Substitutions in a minibinder designed against ribonuclease VapC

The target was the bacterial ribonuclease VapC.

Target sequence: MSNYALLLGSEIGRFDMVLCDTNIFISAFNGREDTINQLNTIGLVNIVLSSITVMELYQGMGNKTELAQMRRKIKYYDVVQIDDRISKKAIEFIETYKLSHGLLIPDAIIGATAVVHQIPLYTYNVKDFDFLPSIVLHKSV

Starting minibinder sequence: MKTLEEIKKEVIENSFTGNSMESMDKGTDVLRATARLIREEYPDELEEAKKVIRELDEAFRKHFPEELKKYFNE

Folding the sequences together gives this model.
């Protein structure tokens, strides 16, 4: 396997990055040691999250204090925005896989982000993503 | 232009200091900015860039072990 495609253009800056889905952050912030250890293994500056994950984390907060705490926790990580390529890919994924696999909109956006940017996805819900073409799933150590 | 080894040494010595949550916040800001700089400005040194970023992360976590525990438990 060649890293040449990862070194071209805007993709050069994505090496070793791992896209973590919403439940990874929920589990880590609830103190699950195996999740925290895996995030430490990935490394702080290699962890990224989709803006849809930011929205889901904030949507789960019940008051201004909880929201402020969540904002402080996630400020350490880089956020991948939903651009035109991700949006179009997510539409294709929904059209293709909603009926066959029950693909939901947040997962389509997260999976599209992983595929478009060629970044491995770390998730506990492997079966929600493993059918997506070109998806690479991060393997825990 | 600084070498990757010079960047690593300077960040560890000057920015991974103190032992408070505030110190960790500042160290995190520098760590993230440094990783972004390395990724963007050193594209021809892929394997060394990976190594230096990993070493910076390891040094950061080694310097702030109690602060990181608080971060995940709060």
């Amino acid at each position: 396997m060649s890293n040449y495609a990862l070194l071209l253009g805007s993709e050069i800056g994505r090496f070793d990055m791992v896209l973590c889905d919403t439940n990874i952050f929920i589990s880590a912030f609830n103190g699950r040691e195996d999740t925290i250890n895996q995030l430490n293994t990935i490394g702080l500056v290699n962890i990224v999250l989709s803006s849809i994950t930011v929205m889901e984390l904030y949507q789960g907060m019940g008051n201004k204090t909880e929201l402020a705490q969540m904002r402080r926790k996630i400020k350490y990580y880089d956020v991948v925005q939903i651009d035109d390529r991700i949006s179009k890919k997510a539409i294709e994924f929904i059209e293709t896989y909603k009926l066959s696999h029950g693909l939901l909109i947040p997962d389509a956006i997260i999976g599209a982000t992983a595929v478009v940017h060629q970044i491995p996805l770390y998730t506990y819900n492997v079966k929600d993503f493993d059918f997506l073409p070109s998806i690479v799933l991060h393997k825990s150590v | 232009m600084k070498t990757l080894e010079e960047i690593k040494k300077e960040v560890i010595e000057n920015s991974f200091t103190g032992n408070s949550m505030e110190s960790m916040d500042k160290g995190t800001d520098v760590l993230r900015a440094t990783a972004r700089l390395i990724r963007e400005e050193y594209p021809d040194e892929l394997e060394e860039a990976k190594k230096v970023i990993r070493e910076l992360d390891e040094a950061f976590r080694k310097h702030f072990p109690e602060e990181l525990k608080k971060y995940f438990n709060e």

All structures and effects on binding described here were predicted by computation, and none was measured in an experiment.

(1) A49F/I53F ranked far worse than the starting design. In the binder's third helix, Ala49 and Ile53 had both rested against target Phe15, a loop residue. With phenylalanine at both positions, no reliable binding arrangement was found. The added rings may have overcrowded the space around target Phe15, although neither substitution was tested alone.

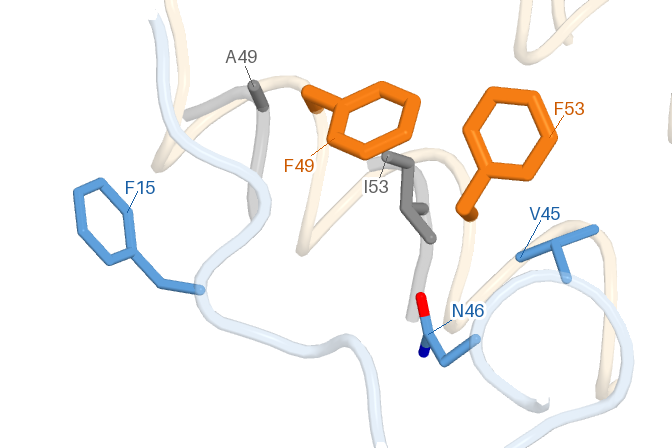
Binder substitutions A49F/I53F beside target Phe15, Val45 and Asn46, with old side chains in gray, new ones in orange and target residues in blue. Only one of the repeated predictions is pictured each time, with dashes for its possible hydrogen bonds; some don't hold up in repeat predictions, and the text doesn't count them.

(2) T28Q/Y71F was predicted to destabilize the complex. In the binder's second helix, Gln28 kept the threonine's contact with target Tyr76, added a hydrogen bond to its backbone and reached target Leu44. In the fourth helix, Phe71 still lay against target Phe29, Lys73 and Tyr76 but lost the tyrosine's hydrogen bonds to target Tyr77 and the Lys73 backbone. Removing the hydroxyl may have outweighed any gain from the glutamine.

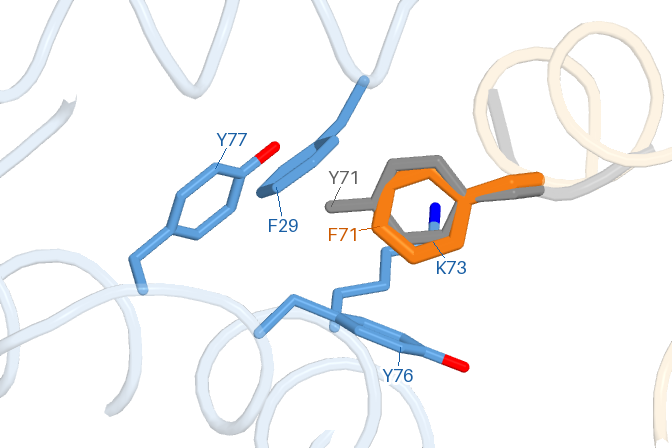
Y71F in the binder, with target Phe29, Lys73, Tyr76 and Tyr77.

(3) K50T/D57N left the ranking essentially unchanged, and the starting design remained the current lead. In the binder's third helix, Thr50 met target Phe15 and Asp16 as the lysine had. Asn57 preserved the aspartate's contact with target Gly43 and its hydrogen bond to the Leu44 backbone. Neither original charge appeared essential.

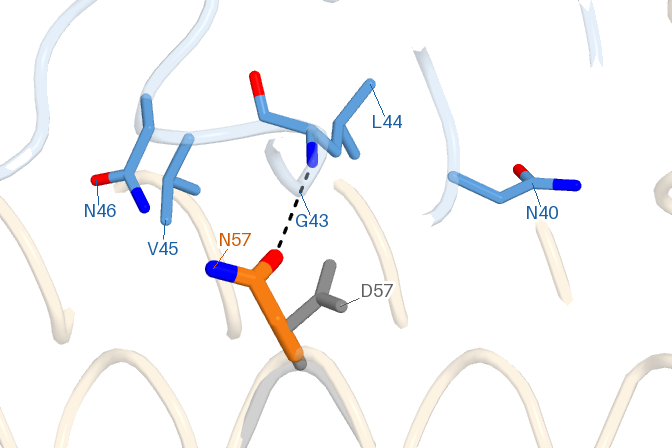
D57N in the binder, near target Gly43, Leu44 and Val45.

(4) E45Q/F72Y ranked better and became the current lead. Binder position 45, in a loop, had no persistent contact with the target before or after. In the fourth helix, binder Tyr72 covered the same nonpolar patch as the phenylalanine, formed by target Ala28, Phe29 and Ile36. The contacts did not explain the gain, and neither substitution could be credited alone.

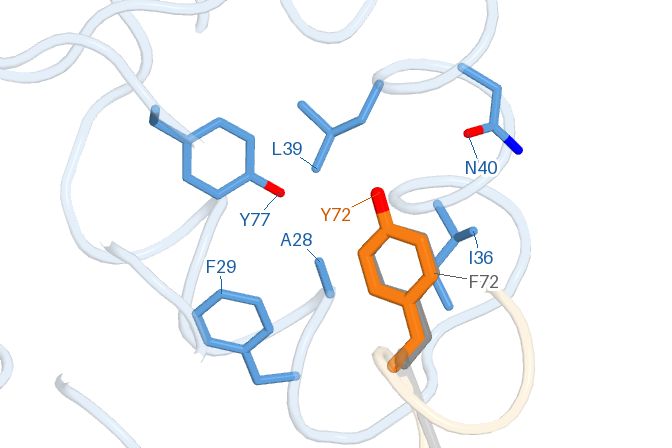
F72Y in the binder, beside target Ala28, Phe29 and Ile36.

(5) With Y72S/N73R, the predicted complex was strongly destabilized. Binder Ser72 only grazed target Phe29, giving up the tyrosine's coverage of the nonpolar patch, while binder Arg73 stayed at the fringe near target Gly31, much like the asparagine. Binder Tyr71 and Glu74 also lost hydrogen bonds to target Lys73. Serine was probably too small and polar to anchor this end of the binder.

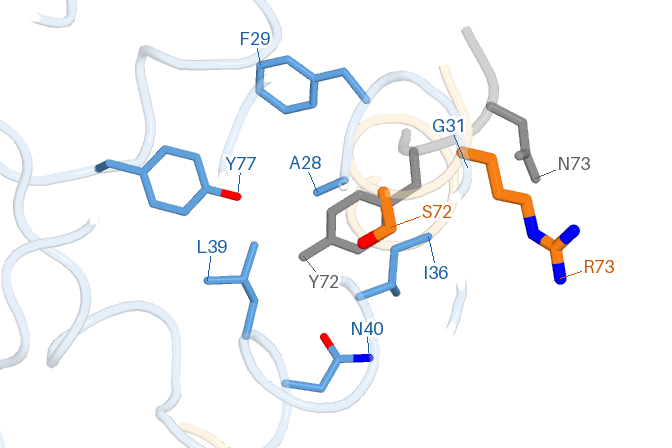
Binder substitutions Y72S/N73R, with target Ala28, Phe29, Gly31 and Ile36.

(6) Y71H/Y72F was predicted to stabilize the complex and was adopted as the current lead, with Gln45 retained. Binder His71 fitted against target Phe29, Lys73, Tyr76 and Tyr77, keeping the hydrogen bond to Tyr77 but not the one to the Lys73 backbone. The restored binder Phe72 covered its former patch and also reached target Leu39. A compact ring able to hydrogen-bond plausibly suited position 71, though the two effects were not separated.

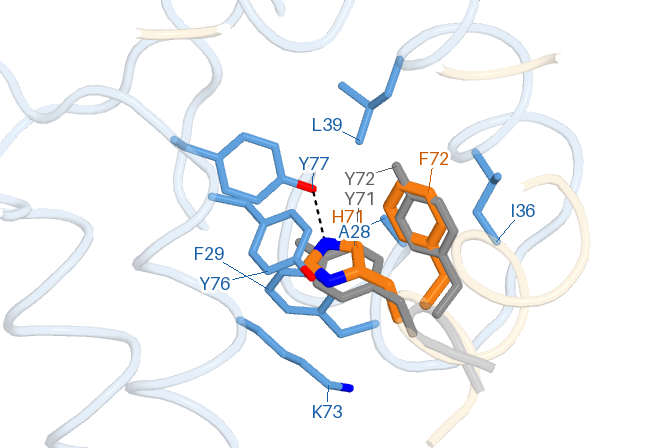
Binder substitutions Y71H/Y72F among target Phe29, Ile36, Leu39, Lys73 and Tyr77.

(7) L31V/R39Y, both in the binder's second helix, ranked far worse. Val31 kept the leucine's contact with target Val45. Binder Arg39 had lain along target Gly13, Phe15 and Met17, hydrogen-bonding to Asn46 and the backbones of Gly13 and Phe15, whereas Tyr39 merely touched Phe15. Binder Ala49 and Ile53 also lost contact with that residue. The likely cost was the arginine, whose long reach and hydrogen-bond donors suit exposed backbone carbonyls.

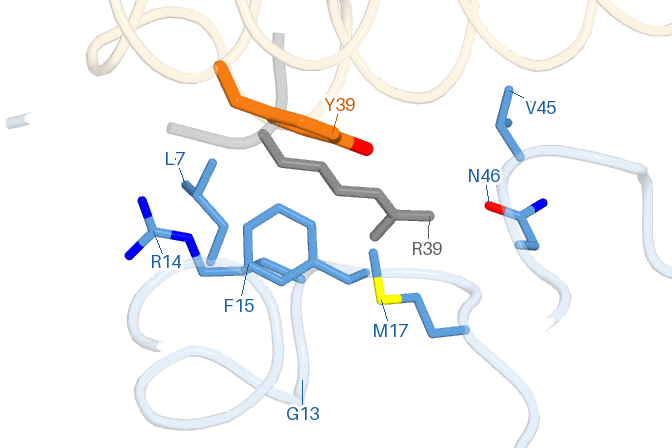
R39Y in the binder, with target Gly13, Phe15, Met17 and Asn46.

(8) A large predicted destabilization followed M24F/F72S. In the binder's second helix, Met24 had leaned on target Tyr76, but Phe24 found no lasting partner. Binder Ser72 left the nonpolar patch uncovered, and the neighboring His71 drew away from target Phe29. The result echoed the earlier serine at position 72, although the change at position 24 may have contributed.

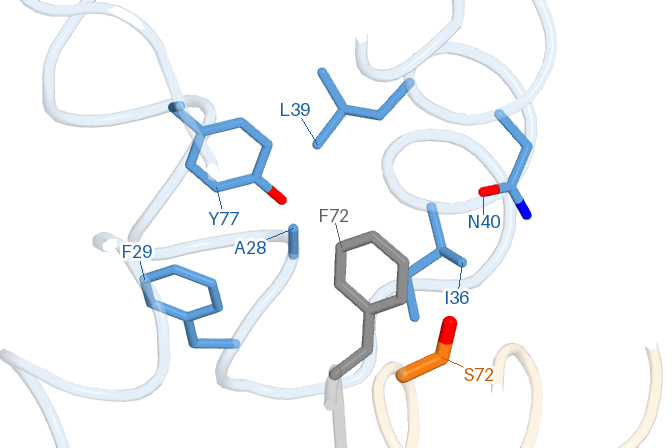
F72S in the binder, near target Ala28, Phe29, Ile36 and Leu39.

(9) H71F/F72M ranked far below the current lead. Binder Phe71 lost the histidine's hydrogen bond to target Tyr77 and its contact with Phe29. Binder Met72 retained only target Ile36 from the patch the phenylalanine had covered. Both new side chains were hydrophobic, yet neither engaged target Phe29, which suggested that shape and hydrogen bonding mattered as well.

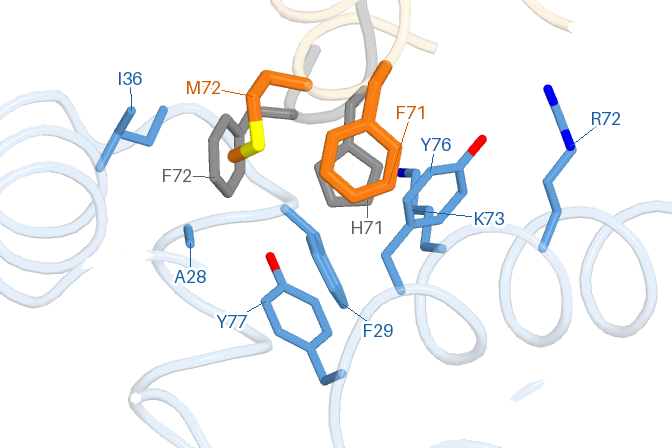
Binder substitutions H71F/F72M, with target Phe29, Ile36, Tyr76 and Tyr77.

(10) F72E/N73D was predicted to destabilize the complex severely. Binder Glu72 abandoned the nonpolar patch and only brushed target Lys73, while binder Asp73 lost the asparagine's faint contacts with target Gly31 and Ile36. Burying a carboxylate against nonpolar side chains is costly, which probably kept the glutamate out of the phenylalanine's site.

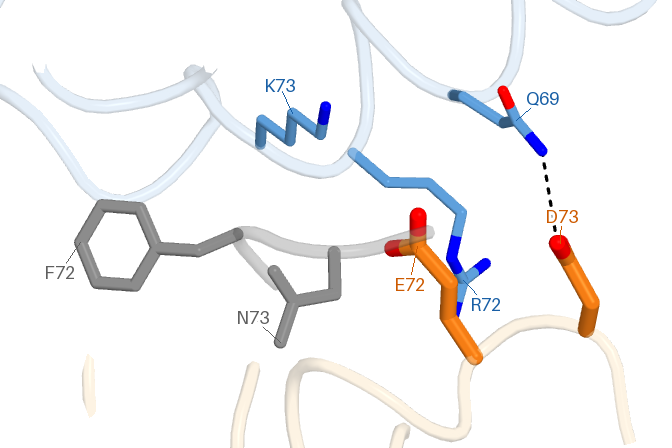
Binder substitutions F72E/N73D near target Gln69, Arg72 and Lys73, with the old binder superimposed on the new pose.

(11) M21Q/H71Y ranked far worse. In the second helix, binder Met21 had lightly touched target Arg72 and Tyr76, and Gln21 kept only the faint Tyr76 contact. Binder Tyr71 preserved the histidine's partners and added a hydrogen bond to the target Lys73 backbone, while binder Phe72 lost target Leu39. These small changes did not account for so large a drop, and either substitution could have been responsible.

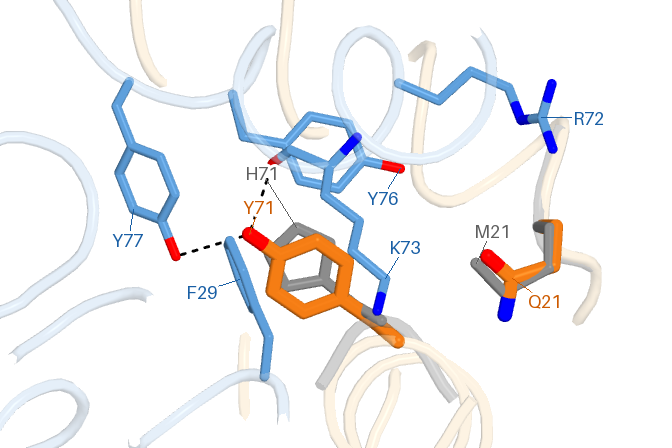
Binder substitutions M21Q/H71Y, with target Phe29, Arg72, Lys73, Tyr76 and Tyr77.

(12) T28M ranked better and joined Gln45 and His71 in the current lead. Where the threonine had reached only target Tyr76, binder Met28 spanned Leu44, Val45 and Tyr76. Binder Met21 also settled against target Arg72, although a few contacts lapsed, including that of binder Ala35 with target Val45. As the sole substitution, the methionine accounted for the gain, presumably because its long, flexible, nonpolar side chain filled the space between these hydrophobic residues.

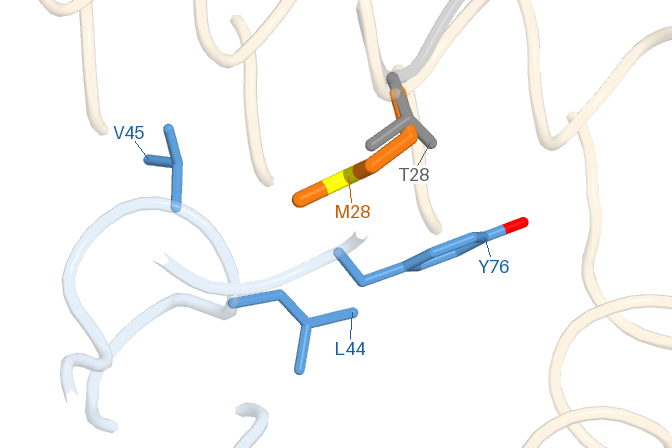
T28M in the binder, beside target Leu44, Val45 and Tyr76.

(13) For D57M/R61L, in the binder's third helix, the prediction was a less stable complex. Met57 still lay against target Gly43, Leu44 and Val45 but lacked the aspartate's hydrogen bonds to the Leu44 and Val45 backbones. Binder Leu61 scarcely reached target Asn40, whereas the arginine had hydrogen-bonded to its backbone and touched Leu44. Placing nonpolar side chains at both positions may have left this stretch of target backbone without suitable partners.

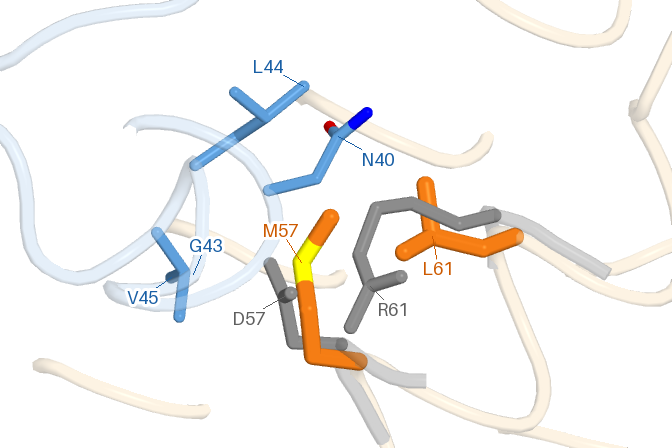
Binder substitutions D57M/R61L, with target Asn40, Gly43, Leu44 and Val45.

(14) D25S/L31D, in the second helix, ranked worse. Binder Asp25 had formed a salt bridge with target Arg72 and hydrogen-bonded to Tyr76, but Ser25 made no sustained contact. Binder Asp31 stayed against target Val45, placing a charge where the leucine had offered a nonpolar surface. The binder also shifted on the target. Either the lost polar contacts or the mismatched charge could have explained the decline.

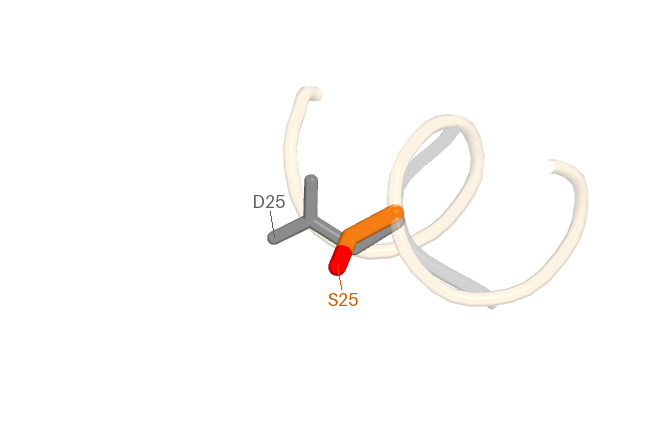
D25S in the binder, with the old binder superimposed on the new pose and no target residue near enough to be drawn.

(15) H71F alone was predicted to destabilize the complex markedly. Binder Phe71 kept contact with target Lys73 and Tyr76 but lost Phe29 and Tyr77, along with the hydrogen bonds to Tyr77 and Lys73. Binder Met21 and Met24 also lost their target contacts. This trial isolated position 71 and suggested that its ring needed a polar group to seat properly.

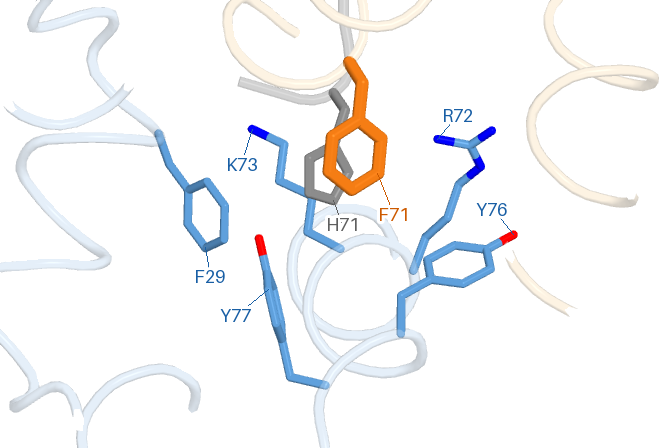
H71F in the binder, among target Phe29, Lys73, Tyr76 and Tyr77.

(16) D57S ranked about level with the current lead and was not carried forward. Binder Ser57 only skimmed target Gly43, Leu44 and Val45 and made none of the aspartate's hydrogen bonds, while binder Phe72 gained contact with target Leu39 and Leu44. Those bonds therefore seemed dispensable, so the decline in trial 13 more likely arose from the methionine's bulk or the loss of binder Arg61.

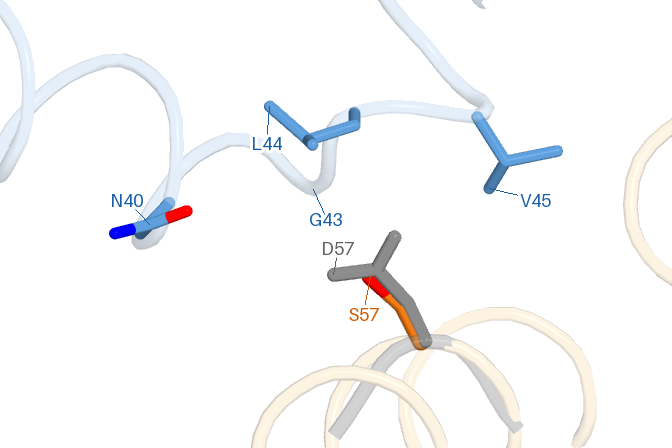
D57S in the binder, near target Gly43, Leu44 and Val45.

(17) K50N/H71M ranked far worse. Binder Asn50 kept the lysine's contacts with target Phe15 and Asp16. Binder Met71, by contrast, touched only target Tyr76 and made none of the histidine's hydrogen bonds. Since position 50 had already tolerated threonine, the loss of the polar ring at position 71 was the more probable cause.

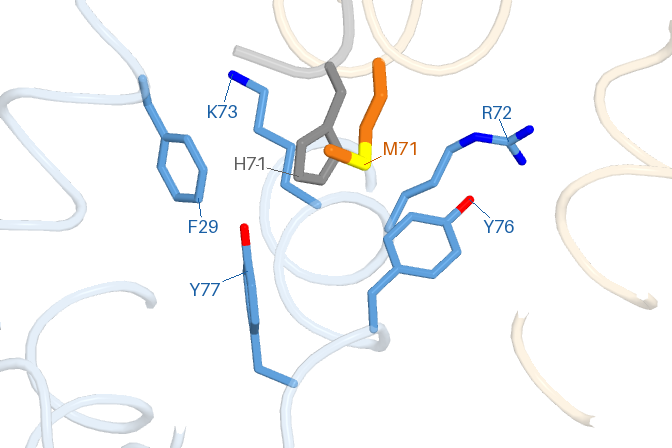
H71M in the binder, with target Phe29, Lys73, Tyr76 and Tyr77.

(18) K62E/H71F produced a large predicted destabilization. Binder position 62, in the third helix, had no stable target contact with either charge. Binder Phe71 again lost target Phe29, Tyr77 and the histidine's hydrogen bonds. The pattern matched that of H71F alone, and the charge reversal offered no evident rescue.

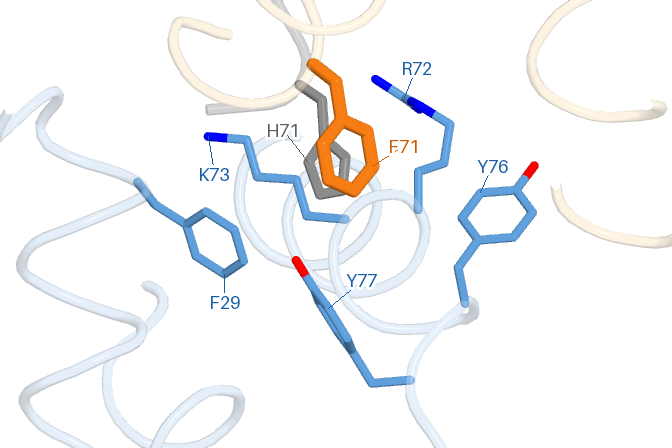
H71F in the binder, beside target Phe29, Arg72, Lys73, Tyr76 and Tyr77.

(19) K50Q/I53K fell far below the current lead in rank. Binder Gln50 kept only glancing contact with target Phe15 and Asp16. Binder Lys53 traded the isoleucine's contact with target Phe15 for a salt bridge to Asp16 and a hydrogen bond to Asn46, and binder Arg39 lost its hold on target Phe15. The new polar interactions apparently could not compensate for exposing that ring.

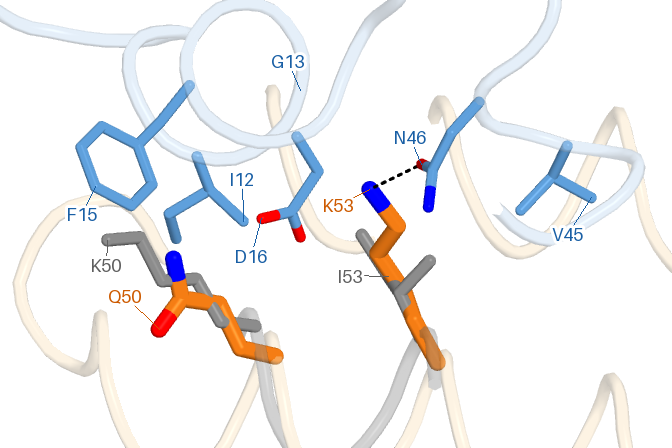
Binder substitutions K50Q/I53K, with target Ile12, Phe15, Asp16 and Asn46.

The best design overall came from trial 12 and differed from the start by T28M/E45Q/Y71H. It ranked far better than the starting design, and its interface was predicted with confidence.

Final minibinder sequence: MKTLEEIKKEVIENSFTGNSMESMDKGMDVLRATARLIREEYPDQLEEAKKVIRELDEAFRKHFPEELKKHFNE

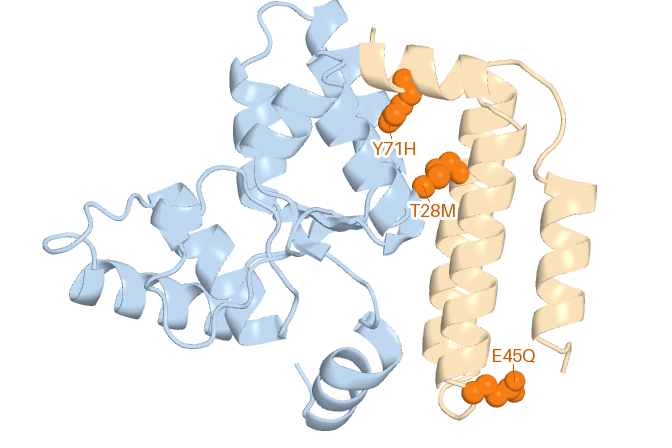
The final complex, with the target in pale blue, the binder in pale orange and the side chains that differ from the start as orange spheres.

Taken together, the predictions favored a pair of rings in the binder's fourth helix. Position 71 did best with histidine, which lay against target Phe29, Lys73 and Tyr76 and hydrogen-bonded to Tyr77, while phenylalanine and methionine were disfavored. Position 72 called for phenylalanine or tyrosine over target Ala28, Phe29 and Ile36, and every design with serine, glutamate or methionine there ranked far worse.

In the binder's second helix, the predictions favored methionine at position 28 to bridge target Leu44, Val45 and Tyr76. Paired substitutions argued, less directly, for keeping binder Asp25 near target Arg72 and Tyr76, a nonpolar residue at position 31 against target Val45, and binder Arg39 along the backbone of target Gly13 and Phe15.

In the third helix, the predictions favored modest nonpolar side chains around target Phe15, as in binder Ala49 and Ile53, over a pair of aromatic rings or a lysine at position 53. Binder positions 50 and 57 tolerated some small polar replacements, but making both 57 and 61 nonpolar was disfavored.